Reshaping a nanobody against a Kribbella CdiI protein

The target is a CdiI immunity protein domain-containing protein from Kribbella, and its sequence here may cover just one domain: MGPTDVVGEWEDFVESCTEGYLDDIYEFNNDLDIRALIERLLNDRNLARFQQMGWVRAQVSEVDEKYRAILRPEIDRPTRPWWEARLPRLAGAELAEEFRLRYGVEVEVVND

The starting design is a 112-residue nanobody: EVQLVESGGGLVQAGGSLRLSCVASGIGANLGVMAWYRQPPGNERDWVATILYDDTFYADSVKGRFTVSRDNAKNTLYLQMNSLEPEDTATYYCWDYFNGIWGQGTLVTVSS

Here is the predicted structure of the unmutated complex.
Amino acid sequence: MGPTDVVGEWEDFVESCTEGYLDDIYEFNNDLDIRALIERLLNDRNLARFQQMGWVRAQVSEVDEKYRAILRPEIDRPTRPWWEARLPRLAGAELAEEFRLRYGVEVEVVND
Amino acid sequence: EVQLVESGGGLVQAGGSLRLSCVASGIGANLGVMAWYRQPPGNERDWVATILYDDTFYADSVKGRFTVSRDNAKNTLYLQMNSLEPEDTATYYCWDYFNGIWGQGTLVTVSS
């Protein structure tokens, strides 16, 4: 297992959001934190010269585009990283209710 | 909260070996993404090595002489240092990429 496992975790989260994330807001935010870890790795200048990190960057960029495609622009928060500044357009009932209560935003609810 | 404690430092003659340990404790400890840094006396903290799951990355100055490993059952990260040189004299720190925290350091002195 190598750097691709970090990408795999991010990809799994994005896929879950594409289908409608079913867990609560605390699990959602915890899973989202893998992207912050990835950002620290990609910004680490000591690692930048290694070929494996170039591959990681390319793969993360592909997964990032998938996530960007499903985010809603209604809660854009310019002081937060882009992955935290918007919410996915689909969610399970519990997460969707938390989005409504905390942000005043309605997203499409999927059956769980 | 995660805490990191380094140990294993000491005085060693040039050409010798030491094994440093970094024990992680607390809820949320994750040895999958960790680094070793060192701070020579009167100098800045320098990167030594990073472990990213099964991949390892080394600064040119230590490659071939130092090896990072971990024992997940003991929540311990290791730095095996061989063929030590006086230039390796420093306080060695472990760093947790996921939590963004440092250990308190362990002093290594290599005499000529």

Numbering runs sequentially along each chain, without an antibody numbering scheme. All structures and outcomes here come from computational prediction, and none is a laboratory measurement.

The nanobody sits against a mostly helical surface. Its Val33 (CDR1) and Tyr97 and Phe98 (CDR3) cover the target's Leu37 and Leu41. Framework Trp47 and CDR2's Thr50 and Phe57 gather around target Leu47, while other CDR2 residues reach the target's N-terminus. Framework Asp60 forms a salt bridge with target Arg49. Each trial makes replacements in the baseline, the best design so far.

Trial 1. What happens with Val33 to Phe and Tyr58 to Pro? Result: predicted affinity falls. Phe33 keeps target Leu41 but trades Leu37 for Val6, and Pro58 makes no lasting contact. The nanobody shifts, losing hydrogen bonds to target Asn46 and Arg40. Either the larger ring or proline's backbone constraint could be responsible.

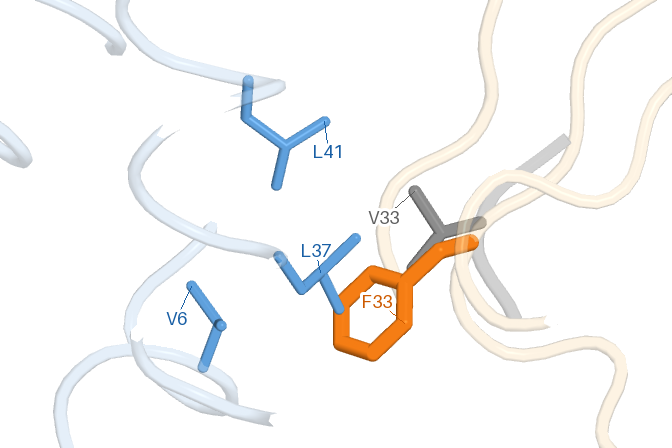
Val33 to Phe beside target Val6, Leu37 and Leu41, with the old side chain gray, the new one orange and the target blue. Dashes in these pictures mark polar contacts in a single prediction; only those that persist from model to model count as bonds in the text.

Trial 2. How do Asp55 to Arg, Phe57 to Leu and Tyr97 to His fare? Result: the design ranks worse. It adopts a different pose, with Leu57 leaving the target's Leu47 and Phe50 for Met1, and Arg55 moving from Pro3 to Leu37. His97 hydrogen-bonds to target Gln52, which apparently cannot make up for Tyr97's bonds to Arg40 and Asp44.

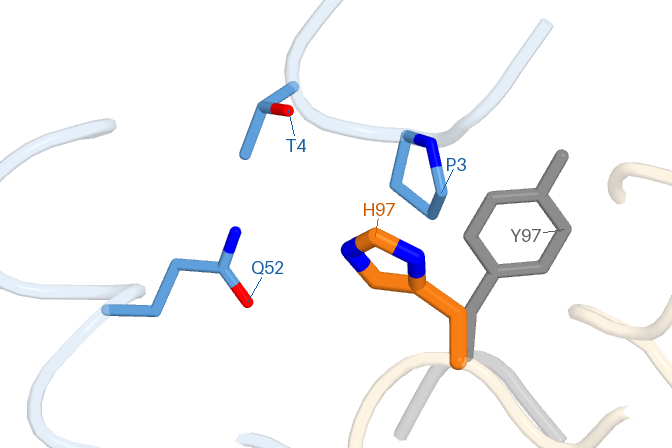
Tyr97 to His near target Pro3, Thr4 and Gln52, with the old binder laid onto the new pose.

Trial 3. What about Asp54 to Ile, Asp55 to Gly, Phe57 to Ile and Phe98 to Met? Result: predicted affinity holds about level. In a shifted pose, Ile54 exchanges hydrogen bonds to target Met1 for packing on Gln52 and Val56, and Gly55 lets go of Pro3. Ile57 adds target Met53, while Met98 preserves the old ring's contacts. Gains and losses may cancel.

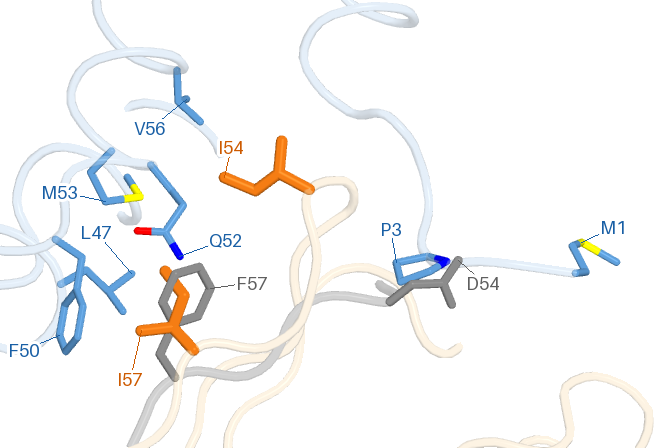
Phe57 to Ile and Asp54 to Ile, with target residues including Met1, Leu47, Met53 and Val56.

Trial 4. What do Leu31 to Arg and Gly32 to Phe do? Result: the modelled interface improves, and this becomes the baseline. Neither CDR1 position holds a steady contact before or after, although the binder's Tyr53 gains a hydrogen bond to target Glu9. The effect may be indirect, through loop shape or charge; the contacts do not settle it.

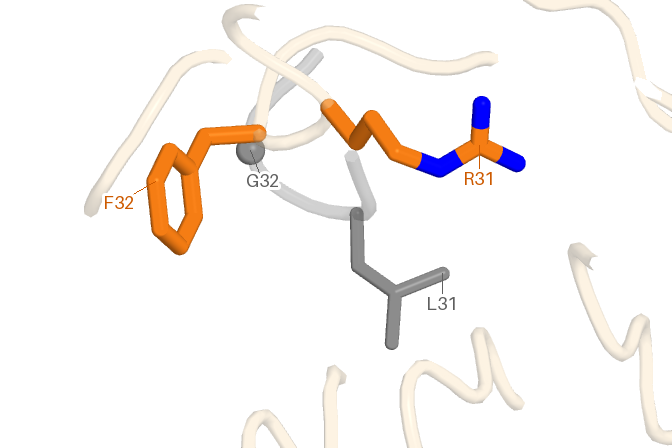
Gly32 to Phe and Leu31 to Arg, with no target residue close enough to draw.

Trial 5. Next, what comes of Val33 to Trp, Thr50 to Ser, Tyr53 to His and Asn99 to Asp? Result: the set is expected to reduce affinity. Trp33 extends to the target's N-terminus, but His53 abandons Asp5, Val6 and Glu9 for Met1 and Gly2. Ser50, a methyl group smaller, only grazes target Leu47, and Asp99 stays marginal. The tryptophan's wider reach may not repay those losses.

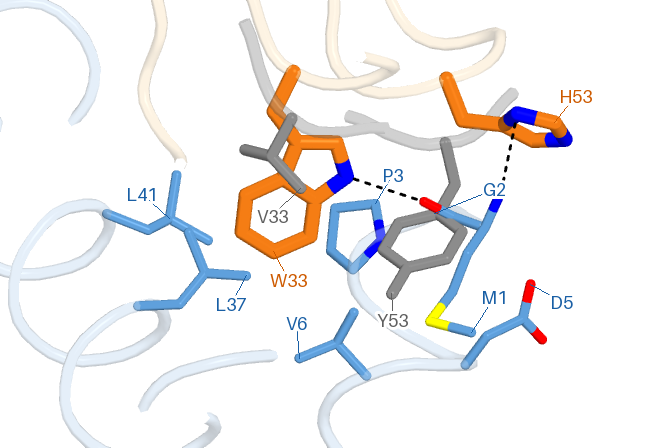
Val33 to Trp and Tyr53 to His, with target residues including Met1, Val6, Leu37 and Leu41.

Trial 6. How does the design take Phe57 to Tyr, Tyr58 to Ile, Ala59 to Pro and Phe98 to Tyr? Result: the modelled interface deteriorates. Tyr57 loses target Gln52 and Tyr98 loses target Asp33, while positions 58 and 59 remain peripheral. The added hydroxyls make no new hydrogen bonds and may disturb packing, though the proline could also matter.

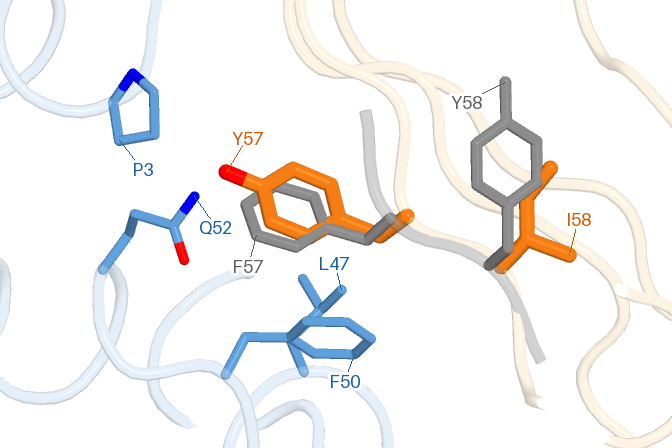
Phe57 to Tyr and Tyr58 to Ile near target Pro3, Leu47, Phe50 and Gln52.

Trial 7. What follows from Asn30 to Arg, Val33 to Phe, Phe57 to Met and Gly100 to Glu? Result: predicted affinity rises, and all four carry forward. Glu100 forms a salt bridge with target Arg40, which glycine only brushed. Flexible Met57 keeps target Leu47 and Phe50 and trades Gln52 for Met53. Phe33 packs on target Val6, Ile34 and Leu37, while Arg30 has no steady partner. Charge pairing and nonpolar fit plausibly both help, but Phe33 was also in trial 1, so context seems to matter.

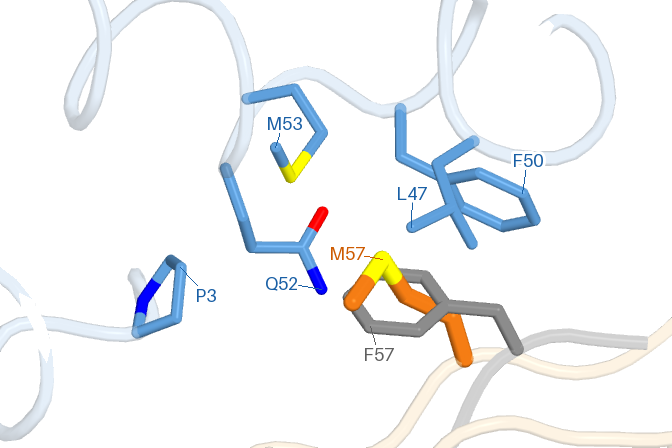
Phe57 to Met among target Pro3, Leu47, Phe50, Gln52 and Met53.

Trial 8. Where do Phe33 to Trp, Thr50 to Ile, Asp55 to Thr and Tyr97 to Phe lead? Result: the design ranks far worse. No reliable binding arrangement emerges, so new contacts cannot be read. The old residues covered the target's Leu37, Leu41 and Leu47 and hydrogen-bonded to Gln52; disturbing them together may be too much.

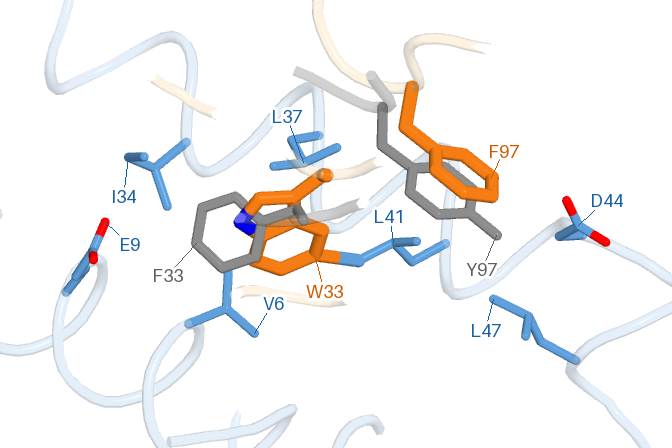
Phe33 to Trp and Tyr97 to Phe, with target residues including Val6, Leu37, Leu41 and Asp44.

Trial 9. What is the effect of Tyr53 to Ala, Asp54 to Asn, Asp55 to Glu and Glu100 to Asp? Result: predicted affinity falls sharply. Glu55 keeps the hydrogen bond to target Gln52, Asp100 keeps the Arg40 salt bridge, and Asn54 hardly engages. Ala53 touches target Met1 but gives up Asp5 and Glu9. That makes the lost ring a likely contributor, despite contacts gained elsewhere.

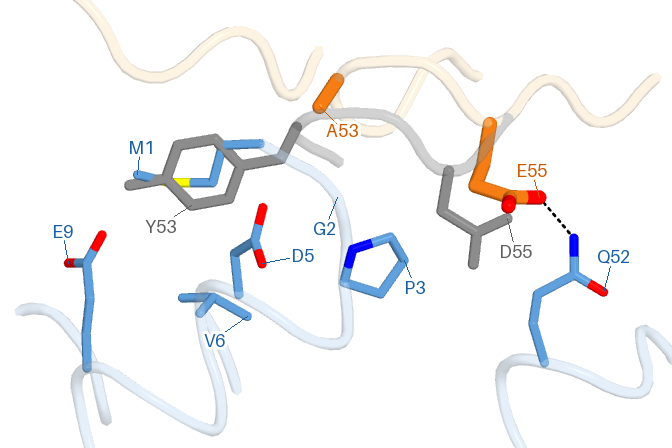
Asp55 to Glu and Tyr53 to Ala, with target residues including Pro3, Asp5, Glu9 and Gln52.

Trial 10. How about Leu52 to Val and Tyr53 to Lys? Result: the pair is predicted to destabilize the complex. Val52 still meets target Pro3 and Leu41. Lys53 forms a salt bridge with target Glu9 but lacks the tyrosine's packing on Asp5 and Glu9. An exposed charge pair may be worth less than a ring's broad surface.

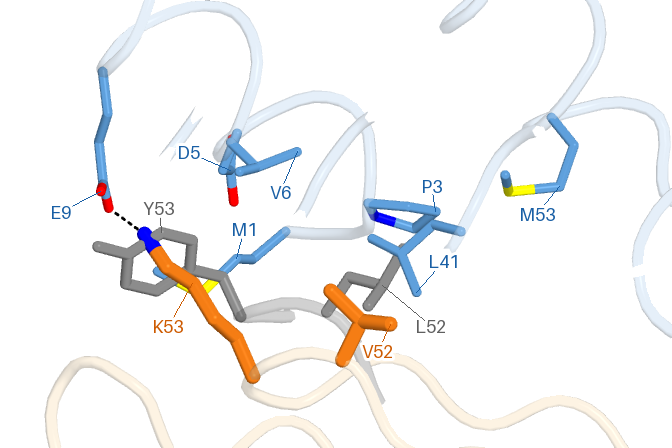
Tyr53 to Lys and Leu52 to Val, with target residues including Pro3, Asp5, Glu9 and Leu41.

Trial 11. What happens with Phe33 to His, Tyr97 to Phe and Glu100 to Pro? Result: the modelled interface deteriorates severely, and the nanobody cannot be placed with confidence. Proline removes the charge that paired with target Arg40, and histidine brings polarity to a position that faced Val6, Ile34 and Leu37. Both could hurt, as could Phe97.

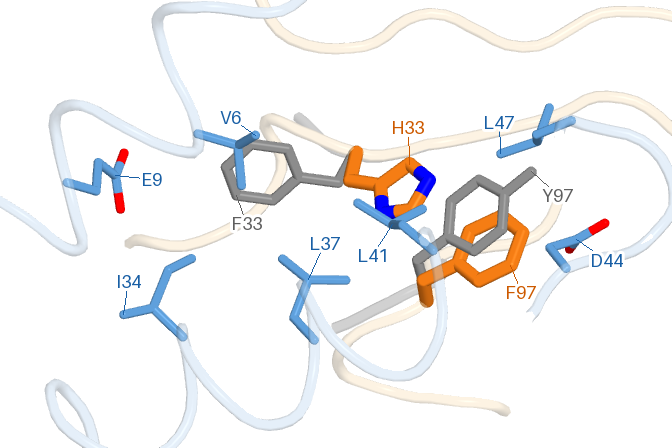
Tyr97 to Phe and Phe33 to His laid onto the earlier design's pose, near target Val6, Ile34, Leu37 and Leu41.

Trial 12. What do Gly28 to Thr and Tyr58 to Lys bring? Result: the ranking is essentially unchanged, so the baseline stays. Thr28 remains off the interface, and Lys58 skims target Arg49 and Phe50 as tyrosine did. Elsewhere, the binder's Arg30 pairs with target Glu9 while Tyr53 trades packing on Glu9 for Val6, perhaps an even exchange.

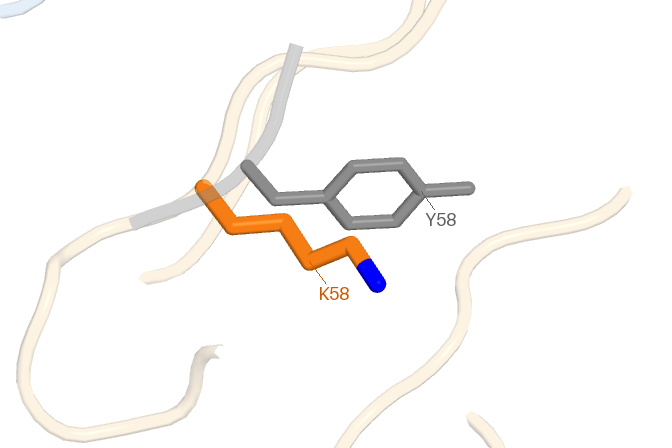
Tyr58 to Lys, with no target residue near enough to show.

Trial 13. How do Asp55 to Gly and Tyr97 to Phe fare together? Result: they are expected to reduce affinity greatly. Gly55 loses packing on target Gly2 and Pro3 and the hydrogen bond to Gln52, while Phe97 retains the tyrosine's contacts. That seems to implicate Gly55, yet it was tolerated in trial 3's shifted pose, and every design with Phe97 has ranked far worse. Neither can be singled out.

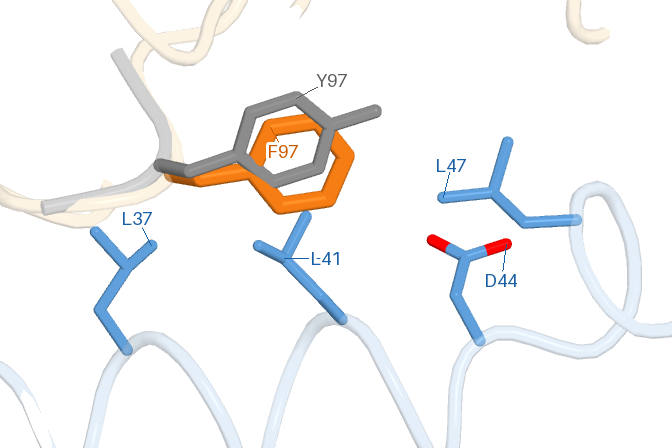
Tyr97 to Phe beside target Leu37, Leu41, Asp44 and Leu47.

Trial 14. What about Tyr53 to His and Tyr97 to Leu? Result: predicted affinity stays about the same, and neither is kept. Unlike in trial 5, His53 preserves packing on target Asp5 and the hydrogen bond to Glu9. Leu97 loses target Leu41 but keeps Leu37 and the backbone bond to Arg40. Tyr97's hydroxyl therefore appears dispensable here.

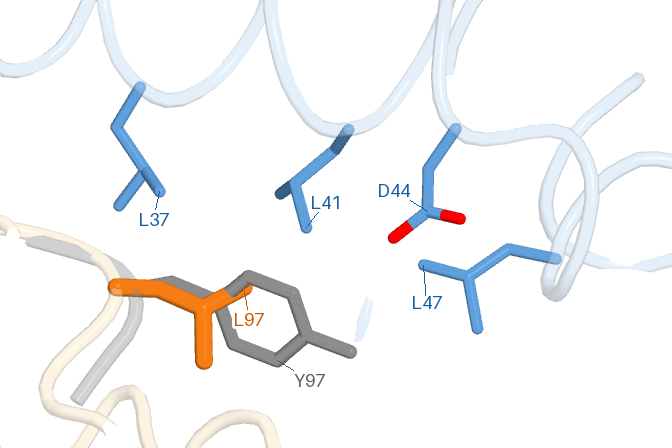
Tyr97 to Leu beside target Leu37, Leu41, Asp44 and Leu47.

Trial 15. What comes of Ala29 to Ser, Met34 to Leu and Tyr58 to Lys? Result: the set is predicted to stabilize the complex and becomes the baseline. None of the three makes a firm contact. However, the binder's Arg30 gains a salt bridge to target Glu27, and its Arg31 engages target Asn30 and Asp31, while Tyr53 releases Glu9. Since Lys58 was in a neutral pair in trial 12, the CDR1 replacements may be helping by repositioning the arginines.

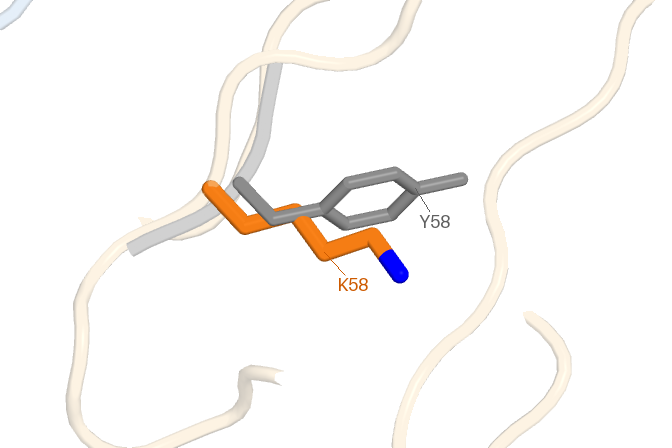
Tyr58 to Lys, with no target residue within drawing range.

Trial 16. How does the design respond to Asp54 to Gly, Thr56 to Leu and Phe98 to Leu? Result: it ranks worse. Leu98 keeps the ring's contacts with target Asp33, Leu37 and Arg40, and the other two positions remain marginal. Elsewhere, bonds to target Glu27, Asn30 and Asp44 disappear. The cost may be indirect, as the replaced residues' own contacts do not explain it.

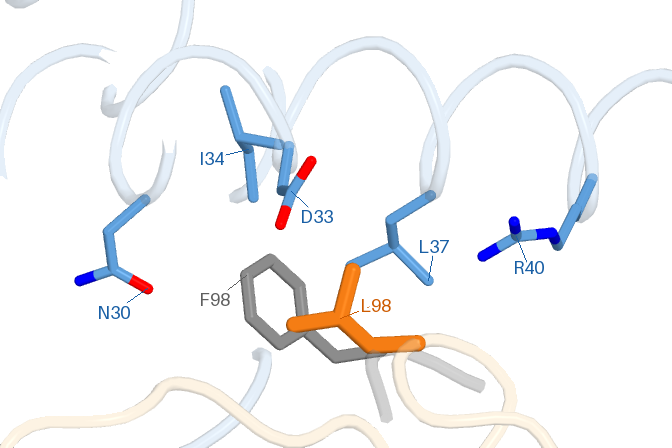
Phe98 to Leu near target Asn30, Asp33, Ile34, Leu37 and Arg40.

Trial 17. What follows from Arg31 to Lys, Thr50 to Pro, Asp55 to Asn and Tyr97 to Gln? Result: predicted affinity falls steeply, with no dependable pose. Arg31 had bridged target Glu9 and Asp31 and hydrogen-bonded to Asn30, a network that lysine may struggle to reproduce. Proline could also distort the strand facing target Leu47, and polar glutamine may suit Leu37 and Leu41 poorly.

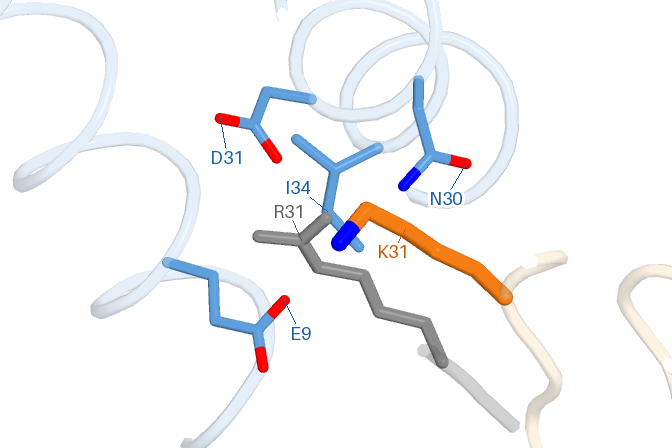
Arg31 to Lys near target Glu9, Asn30, Asp31 and Ile34.

The best design overall is that of trial 15, which also carries the replacements from trials 4 and 7. It ranks far better than the start, with a confidently predicted interface: EVQLVESGGGLVQAGGSLRLSCVASGIGSRRFFLAWYRQPPGNERDWVATILYDDTMKADSVKGRFTVSRDNAKNTLYLQMNSLEPEDTATYYCWDYFNEIWGQGTLVTVSS

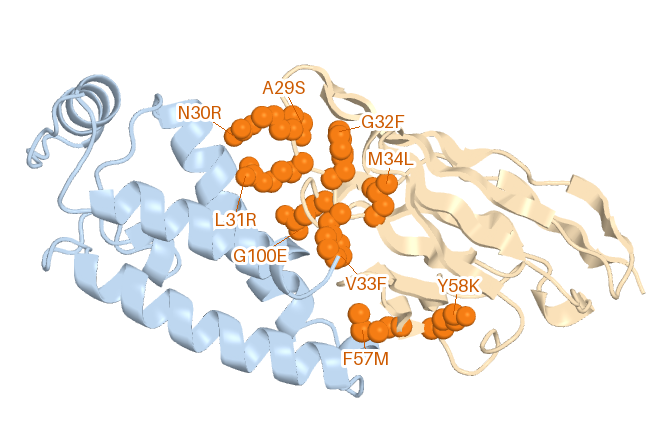
The final complex, with the target pale blue, the binder pale orange and side chains that differ from the start as orange spheres.

For this target, the predictions favor hydrophobic cover on two patches. The binder's Phe33, Tyr97 and Phe98 share the one formed by target Val6, Leu37 and Leu41, with positions 97 and 98 also bonding to Arg40 through their backbones. The binder's Trp47, Thr50 and Met57 cover the other, around target Leu47, Phe50 and Met53. Around these, the predictions favor complementary charges: binder Arg30 and Arg31 facing target Glu27, Glu9 and Asp31, and binder Glu100 and Asp60 facing target Arg40 and Arg49. Position 53 seems to prefer a ring against target Asp5, and Asp55 is worth keeping beside target Gln52.

The predictions argue against Trp or His at binder position 33, Phe, His or Gln at 97, Ala or Lys at 53, replacing Thr50, and prolines near the interface. Every replacement was tested in company, so these preferences are inferences from combinations.